# Substitutions in a minibinder against a bacterial GYD domain-containing protein

Target sequence: MAHYLVQASYTSGSWATQIKDPQNRIEQVGKMFAAKGIKFLCGFYSFGKYDICFIAEGPDNPTMASALIAAGAGGALSKMHTTVLMTPEEGLEAIKAAGSVEYRPPGS

Starting binder: DDENLSLEEAEKAFREALKEVQEAVGFDEEFVQEVINYVLSGSKKIVKDFGEFLEGVEFESEENKRMYKRLYRAMKRLNKKLNQ

All structures and binding changes here come from a model's predictions for each variant, not from measurement.

## Asp28Glu + Glu60Ala

Binder Asp28 hydrogen-bonds to the backbone of target Met80 and Thr82 and rests against His81. Binder Glu60 makes a backbone bond to target Ala73 and touches Gly75.

Following these substitutions, the binder is predicted to bind about as strongly as before, so the starting design remains the baseline, the best design so far. Glu28 keeps only target His81, while Ala60 retains its backbone bond, which needs no particular side chain.

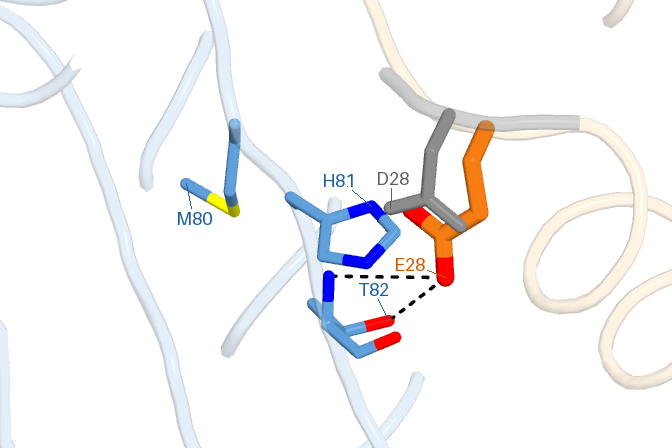
Asp28Glu beside target Met80, His81 and Thr82, with the old side chain gray, the new one orange and target residues blue. Throughout, dashed lines are the polar contacts of just the one model drawn; the description keeps to bonds found in a majority of the models.

## Asp28Asn + Asn64Arg

Binder Asp28 lies along the target's Met80–Thr82 strand, while Asn64 only grazes target Gly72, Ala73 and Gly75.

This mutant is predicted to bind more strongly and becomes the baseline. Asn28 preserves the strand contacts without the charge, and the longer Arg64 hydrogen-bonds to the backbone of target Gly72 and leans on Ala73. Either could explain the gain.

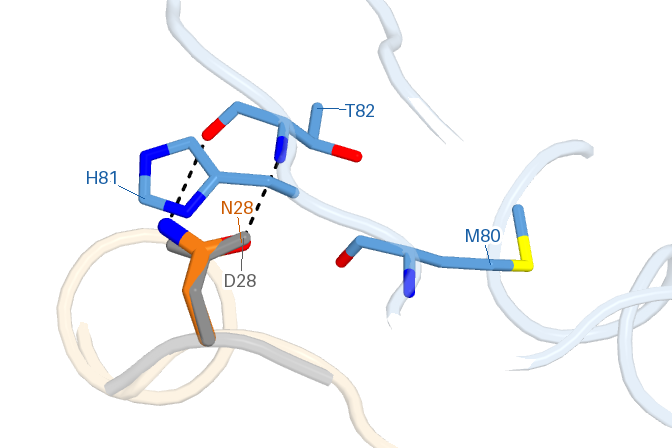
Asp28Asn with target Met80, His81 and Thr82.

## Phe27Leu + Glu34Ser + Glu58Asp

Binder Phe27 sits against target Leu68, Ile69 and Met80. Binder Glu34 brushes target Tyr4 and Val84, and Glu58 brushes Ala73 and Gly74.

Relative to the baseline, predicted binding deteriorates. Leu27 hardly reaches target Met80, Ser34 has no lasting contact, and Asp58 stays peripheral. Lost hydrophobic contact may contribute.

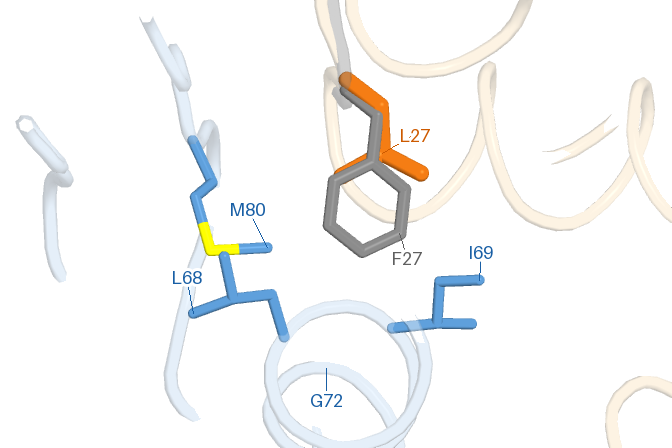
Phe27Leu with target Leu68, Ile69 and Met80.

## Val25Gln + Asn28Asp + Phe53Leu

Binder Val25 touches target Gly72 and Met80 and bonds to the Lys79 backbone. Binder Asn28 follows the target strand, and Phe53 covers target Lys36, Ser66, Ala67 and Ala70.

With these changes, modelled binding is weaker. Leu53 keeps its predecessor's partners, and Gln25 bonds to the backbone of target Leu77 and Met80. Binder Gly26 and Asp28 lose their bonds to that methionine, so disturbed strand pairing is a plausible cause.

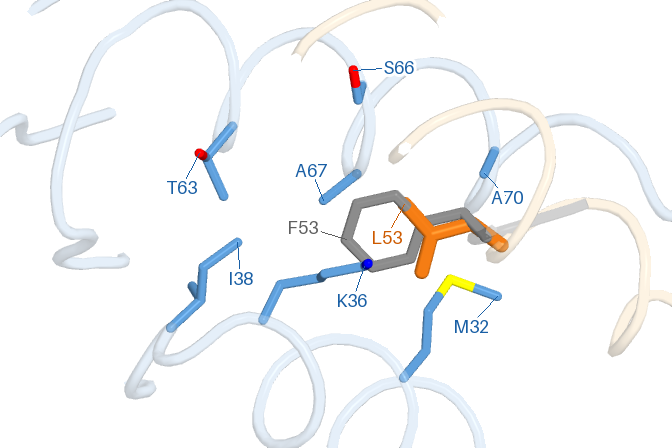
Phe53Leu with target Lys36, Ser66, Ala67 and Ala70.

## Val57Tyr + Tyr68Leu

Binder Val57 touches target Ala73. Binder Tyr68 lies against target Ile69, Gly72 and Ala73, hydrogen-bonding to the backbone there.

This variant is expected to bind far less strongly than the baseline. Tyr57 finds new partners, including target Val29 and Met32, but Leu68 touches only Ala73. Leucine has no hydroxyl to offer the target backbone, which may account for much of the drop.

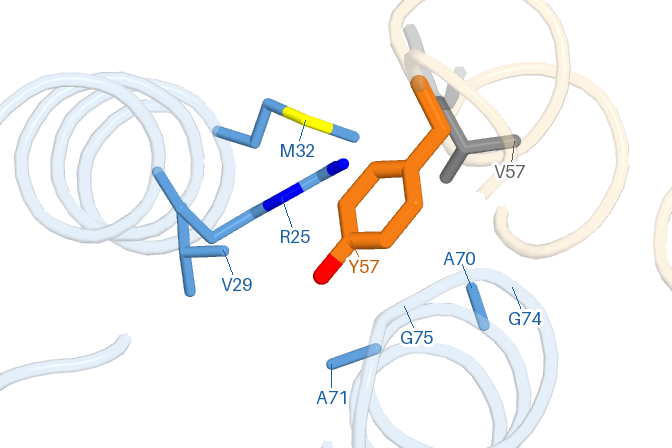
Val57Tyr with target Val29, Met32, Ala71 and Gly74.

## Val25Ala + Phe31Tyr

Binder Val25 contacts target Gly72, Lys79 and Met80, while Phe31 nestles among target Tyr4, Ala65, Leu68, Ile69 and Thr82.

Against the baseline, computed binding declines. Ala25 only skims the surface. Tyr31 bonds to the backbone of target Ala65 but loses Tyr4 and Ile69, suggesting that a polar tip fits this largely hydrophobic site poorly.

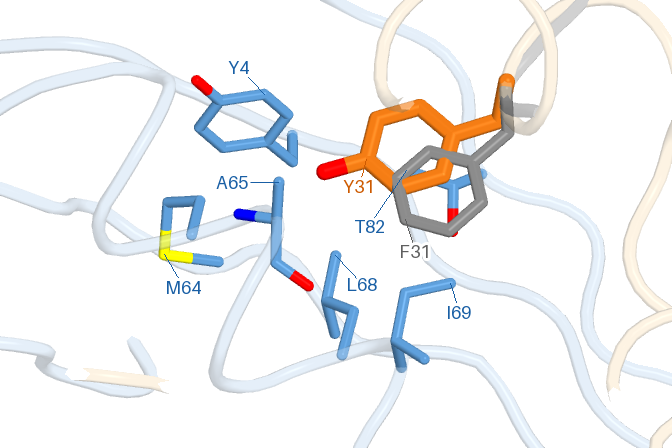
Phe31Tyr with target Tyr4, Ala65, Leu68, Ile69 and Thr82.

## Asn28Tyr + Asp49Trp + Arg64Asn

Binder Asn28 and Arg64 both hydrogen-bond to the target backbone. Binder Asp49 forms a salt bridge with target Lys36 and a hydrogen bond with Thr63.

After these substitutions, predicted binding is much weaker. Tyr28 trades its strand bonds for bonds to target Lys49 and Tyr50, Trp49 simply rests on Lys36, and Asn64 loses the Gly72 bond. Giving up the backbone anchors probably hurts, though the bulky tryptophan may too.

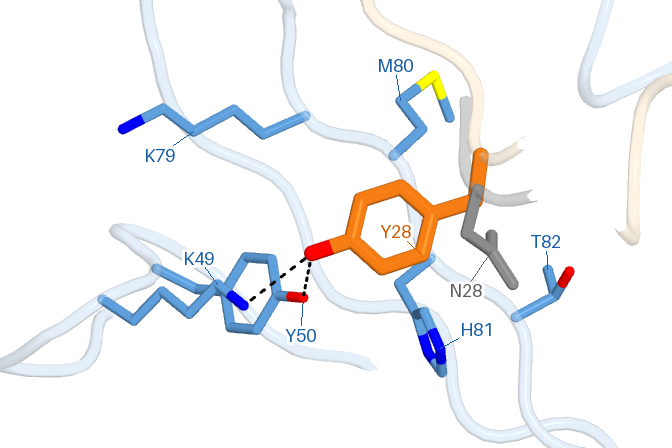
Asn28Tyr with target Lys49, Tyr50 and the Lys79–Thr82 strand.

## Tyr38Phe + Lys45Glu + Lys48Arg

Binder Tyr38 hydrogen-bonds to target Asn61 and touches Pro62. Binder Lys45 meets target Asp60, and Lys48 sits near the similarly charged target Lys36.

The mutant is predicted to bind about as well as the baseline, which stays. Phe38 contacts target Asn61, Pro62 and Ala65, Glu45 makes little contact, and Arg48 keeps the positive charge. The hydroxyl at 38 and the lysine at 45 both look dispensable.

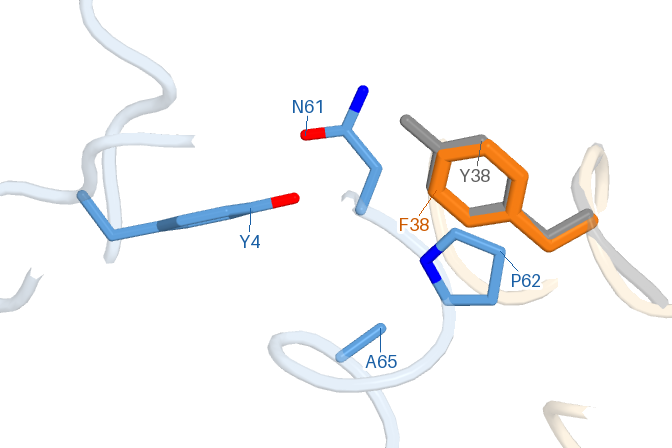
Tyr38Phe with target Asn61, Pro62 and Ala65.

## Phe31Arg + Glu52Ile + Phe53Leu

Binder Phe31 fills the site around target Leu68 and Ile69, Glu52 pairs with target Lys36, and Phe53 spans target Lys36, Ser66, Ala67 and Ala70.

Compared with the baseline, modelled binding falls sharply. Arg31 loses target Tyr4, Leu68 and Ile69, Ile52 cannot form the salt bridge, and Leu53 lets go of Ser66. A charge in the hydrophobic site and a missing ion pair are both likely costs.

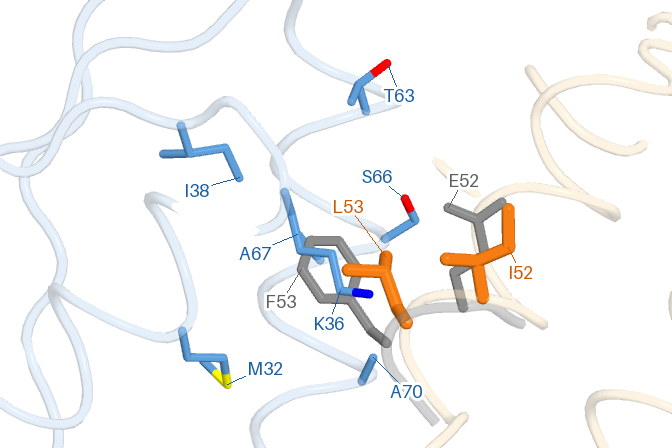
Phe53Leu and Glu52Ile with target Lys36, Ser66, Ala67 and Ala70.

## Gly26Trp + Lys45His + Glu60Ser

Binder Gly26 and Glu60 make backbone bonds to target Met80 and Ala73, respectively, and Lys45 touches target Asp60.

Following these changes, the binder is expected to bind more weakly. Trp26 keeps its bond and adds target Lys79, while His45 bonds to Asp60. Ser60 loses its bond, as does binder Ile46 with target Ser66. The new side-chain contacts apparently fail to compensate.

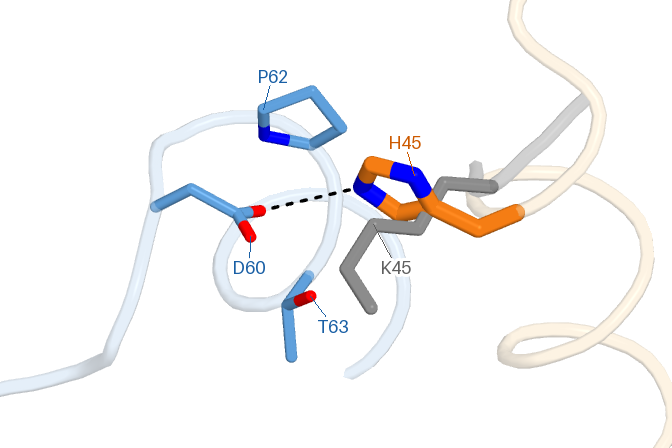
Lys45His with target Asp60, Pro62 and Thr63.

## Phe31His + Lys45Val + Phe50Leu

Binder Phe31 reaches from target Tyr4 to Ile69, Lys45 touches target Asp60, and Phe50 lies over target Ser66, Ile69 and Ala70.

This variant is predicted to bind less strongly than the baseline. His31 bonds to target Thr82 but, like tyrosine and arginine, gives up Tyr4 and Ile69. Val45 shifts to target Pro62, and Leu50 loses Ser66. Thinner hydrophobic coverage is the likely problem.

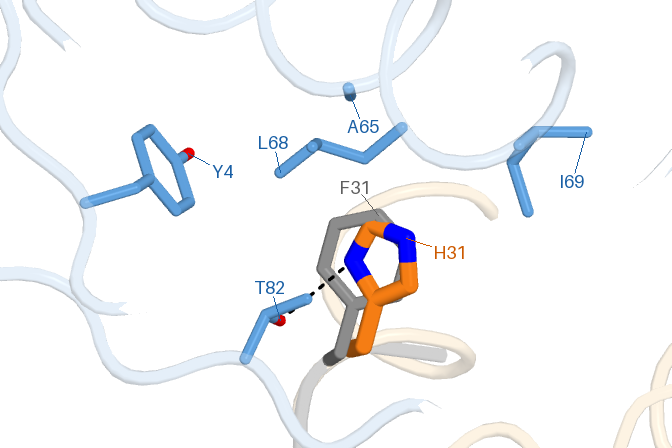
Phe31His with target Tyr4, Ala65, Leu68, Ile69 and Thr82.

## Phe27Tyr + Asn28Asp + Glu60Lys

Binder Phe27 touches target Leu68, Ile69 and Met80, Asn28 bonds to the target strand, and Glu60 holds target Ala73 through the backbone.

Relative to the baseline, computed binding worsens. Tyr27 adds hydrogen bonds to the target helix backbone, Asp28 keeps its contacts, and Lys60 loses the Ala73 bond. That loss or the restored charge at 28 may outweigh the new bonds.

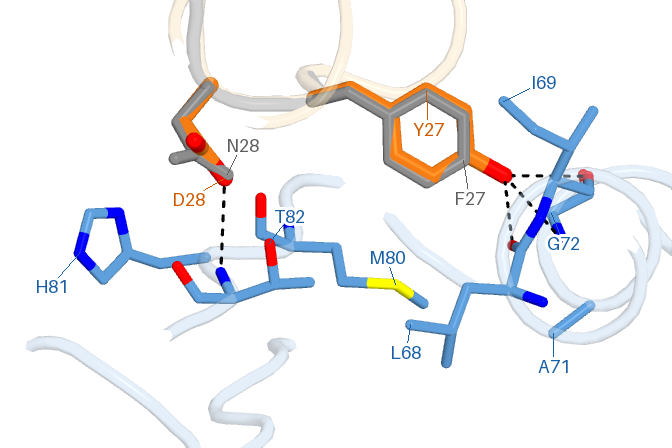
Phe27Tyr and Asn28Asp with target Leu68, Ile69, Gly72 and Met80–Thr82.

## Ile46Thr + Asp49Trp + Phe50Val

Binder Ile46 touches target Pro62 and bonds through its backbone to Ser66. Binder Asp49 engages target Lys36 and Thr63, and Phe50 covers target Ser66, Ile69 and Ala70.

With these substitutions, predicted binding is far weaker. Thr46 scarcely makes contact, Val50 keeps only target Ser66, and Trp49 lies on Lys36 and Thr63 without polar bonds. Shrinking the flanking side chains probably loosens the fit between the helices.

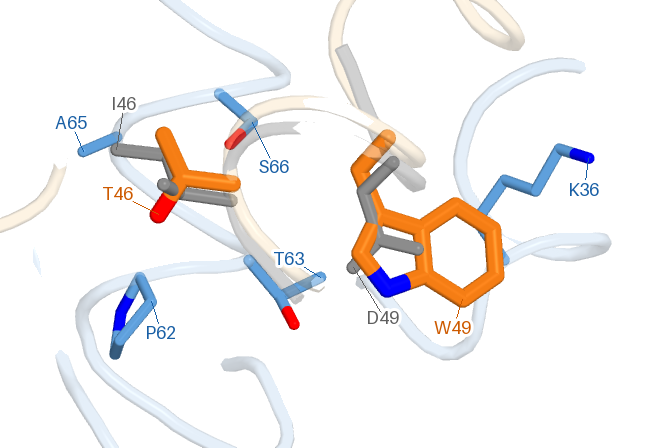
Asp49Trp and Ile46Thr with target Lys36, Pro62, Thr63 and Ser66.

## Asp1Ser + Glu34Gln + Asp49Val

Binder Asp1 has no stable target contact, Glu34 grazes target Tyr4 and Val84, and Asp49 bonds to target Lys36 and Thr63.

The mutant is modelled as binding more strongly and becomes the baseline. Ser1 stays uninvolved, Gln34 settles on target Val84, and Val49 fits against Thr63 and Ser66. Binder Lys45 also gains a salt bridge with target Asp60. Position 49 evidently can do without its charge, and compact valine may fit better than tryptophan.

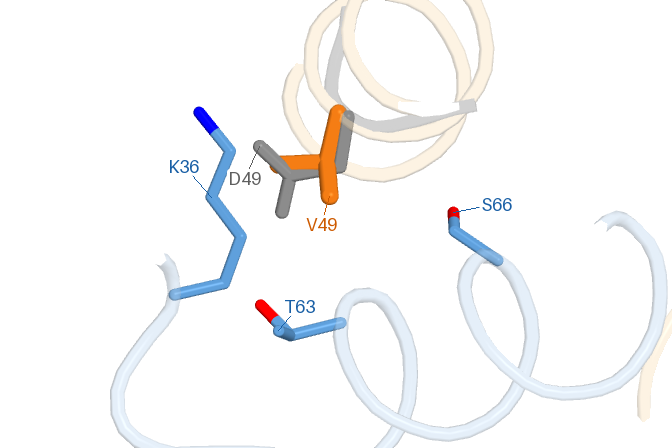
Asp49Val with target Lys36, Thr63 and Ser66.

## Val25Trp + Ile46Tyr

Binder Val25 rests on target Gly72, while Ile46 contacts target Pro62 and Ser66.

Against the baseline, predicted binding drops steeply. The model cannot place this binder reliably, so there are no new contacts to interpret. Large rings may simply crowd these sites.

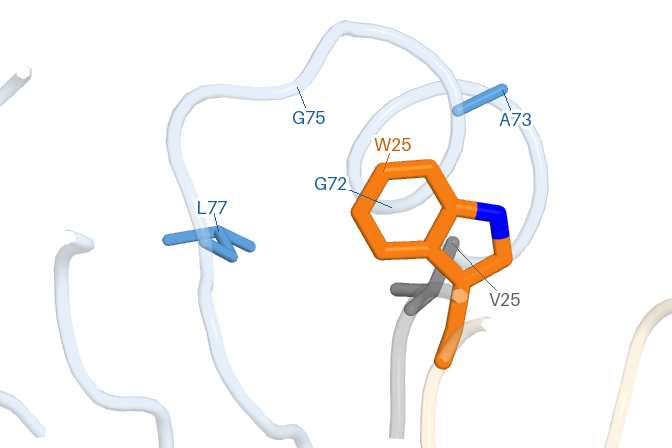
Val25Trp near target Gly72, Ala73, Gly75 and Leu77.

## Phe27Met + Tyr38Leu + Phe53Leu

Binder Phe27 touches target Leu68, Ile69 and Met80. Binder Tyr38 now bonds to target Tyr4 and touches Asn61 and Ala65, while Phe53 spreads from target Met32 to Ala70.

Following these changes, the binder is predicted to bind more strongly, and all three are carried forward. Met27 keeps only target Met80, Leu38 touches Asn61 and Pro62, and Leu53 holds Lys36, Ser66, Ala67 and Ala70. Binder Phe31 gains target Tyr4 and Met80, and Gln34 bonds to Tyr4, so the slimmer side chains may let their neighbors settle. Leu53 also appeared in weaker mutants, and its own contribution is unclear.

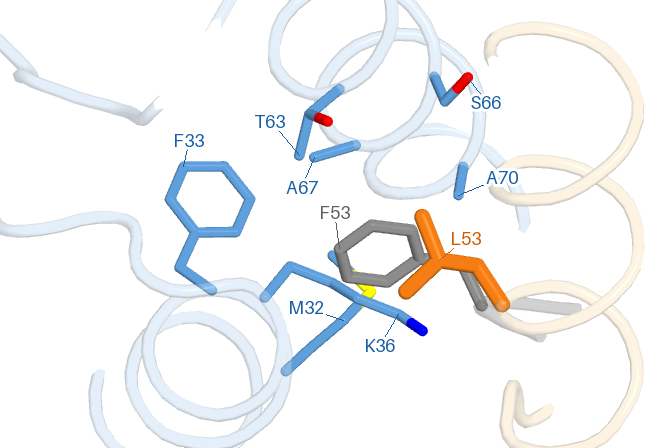
Phe53Leu with target Met32, Lys36, Ser66, Ala67 and Ala70.

## Met27Phe + Asn28Asp + Gln34Glu

Binder Met27 touches target Met80, Asn28 follows the target strand, and Gln34 bonds to target Tyr4 and touches Val84.

This variant is expected to bind less strongly than the baseline. Phe27 regains target Leu68 and Ile69, and both acids keep their hydrogen bonds, but binder Phe31 loses target Tyr4 and Met80. The ring at 27 may compete with Phe31, or the added charges may be unfavorable.

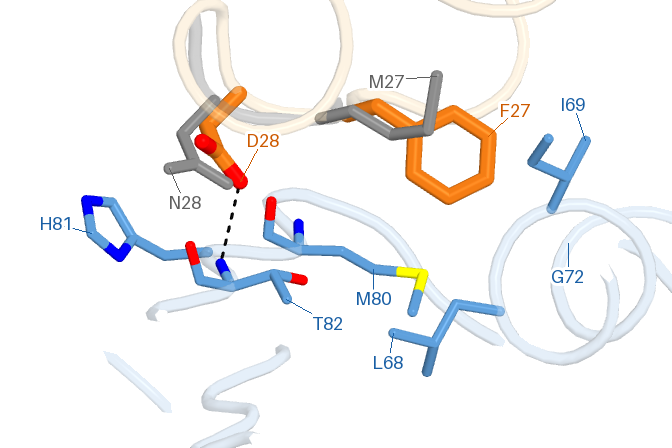
Asn28Asp and Met27Phe with target Leu68, Ile69 and Met80–Thr82.

## The best design and what the target favors

The best design carries Asp1Ser + Phe27Met + Asp28Asn + Glu34Gln + Tyr38Leu + Asp49Val + Phe53Leu + Asn64Arg. It is predicted to bind far more strongly than the start, with a confidently modelled interface.

Final binder: SDENLSLEEAEKAFREALKEVQEAVGMNEEFVQQVINLVLSGSKKIVKVFGELLEGVEFESEERKRMYKRLYRAMKRLNKKLNQ

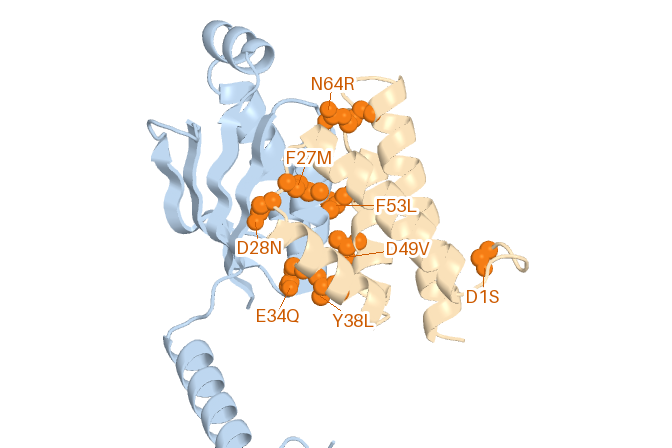
The final complex, with the target pale blue, the binder pale orange and changed side chains as orange spheres.

Because substitutions came in groups, preferences at single positions remain inferences. The predictions favor hydrophobic coverage of the target helix from Pro62 to Ala73, centered on binder Phe31 and Phe50. Valine at binder positions 25 and 49, isoleucine at 46, leucine at 38 and 53, and flexible methionine at 27 fill in around them.

Polar anchors frame that surface. Binder Gly26 and Asn28 pair with the target's Met80–Thr82 strand, and neutral Gln34 meets target Tyr4. Binder Glu60, Arg64 and Tyr68 bond to the backbone around the end of the target helix, while Glu52 offers a negative charge to target Lys36.

The predictions argue against polar or charged replacements at binder position 31, smaller residues at 50, bulky rings at 25, 46 and 49, a return to aspartate at 28, and loss of Tyr68. New hydrogen bonds seldom appear to repay lost packing or backbone pairing.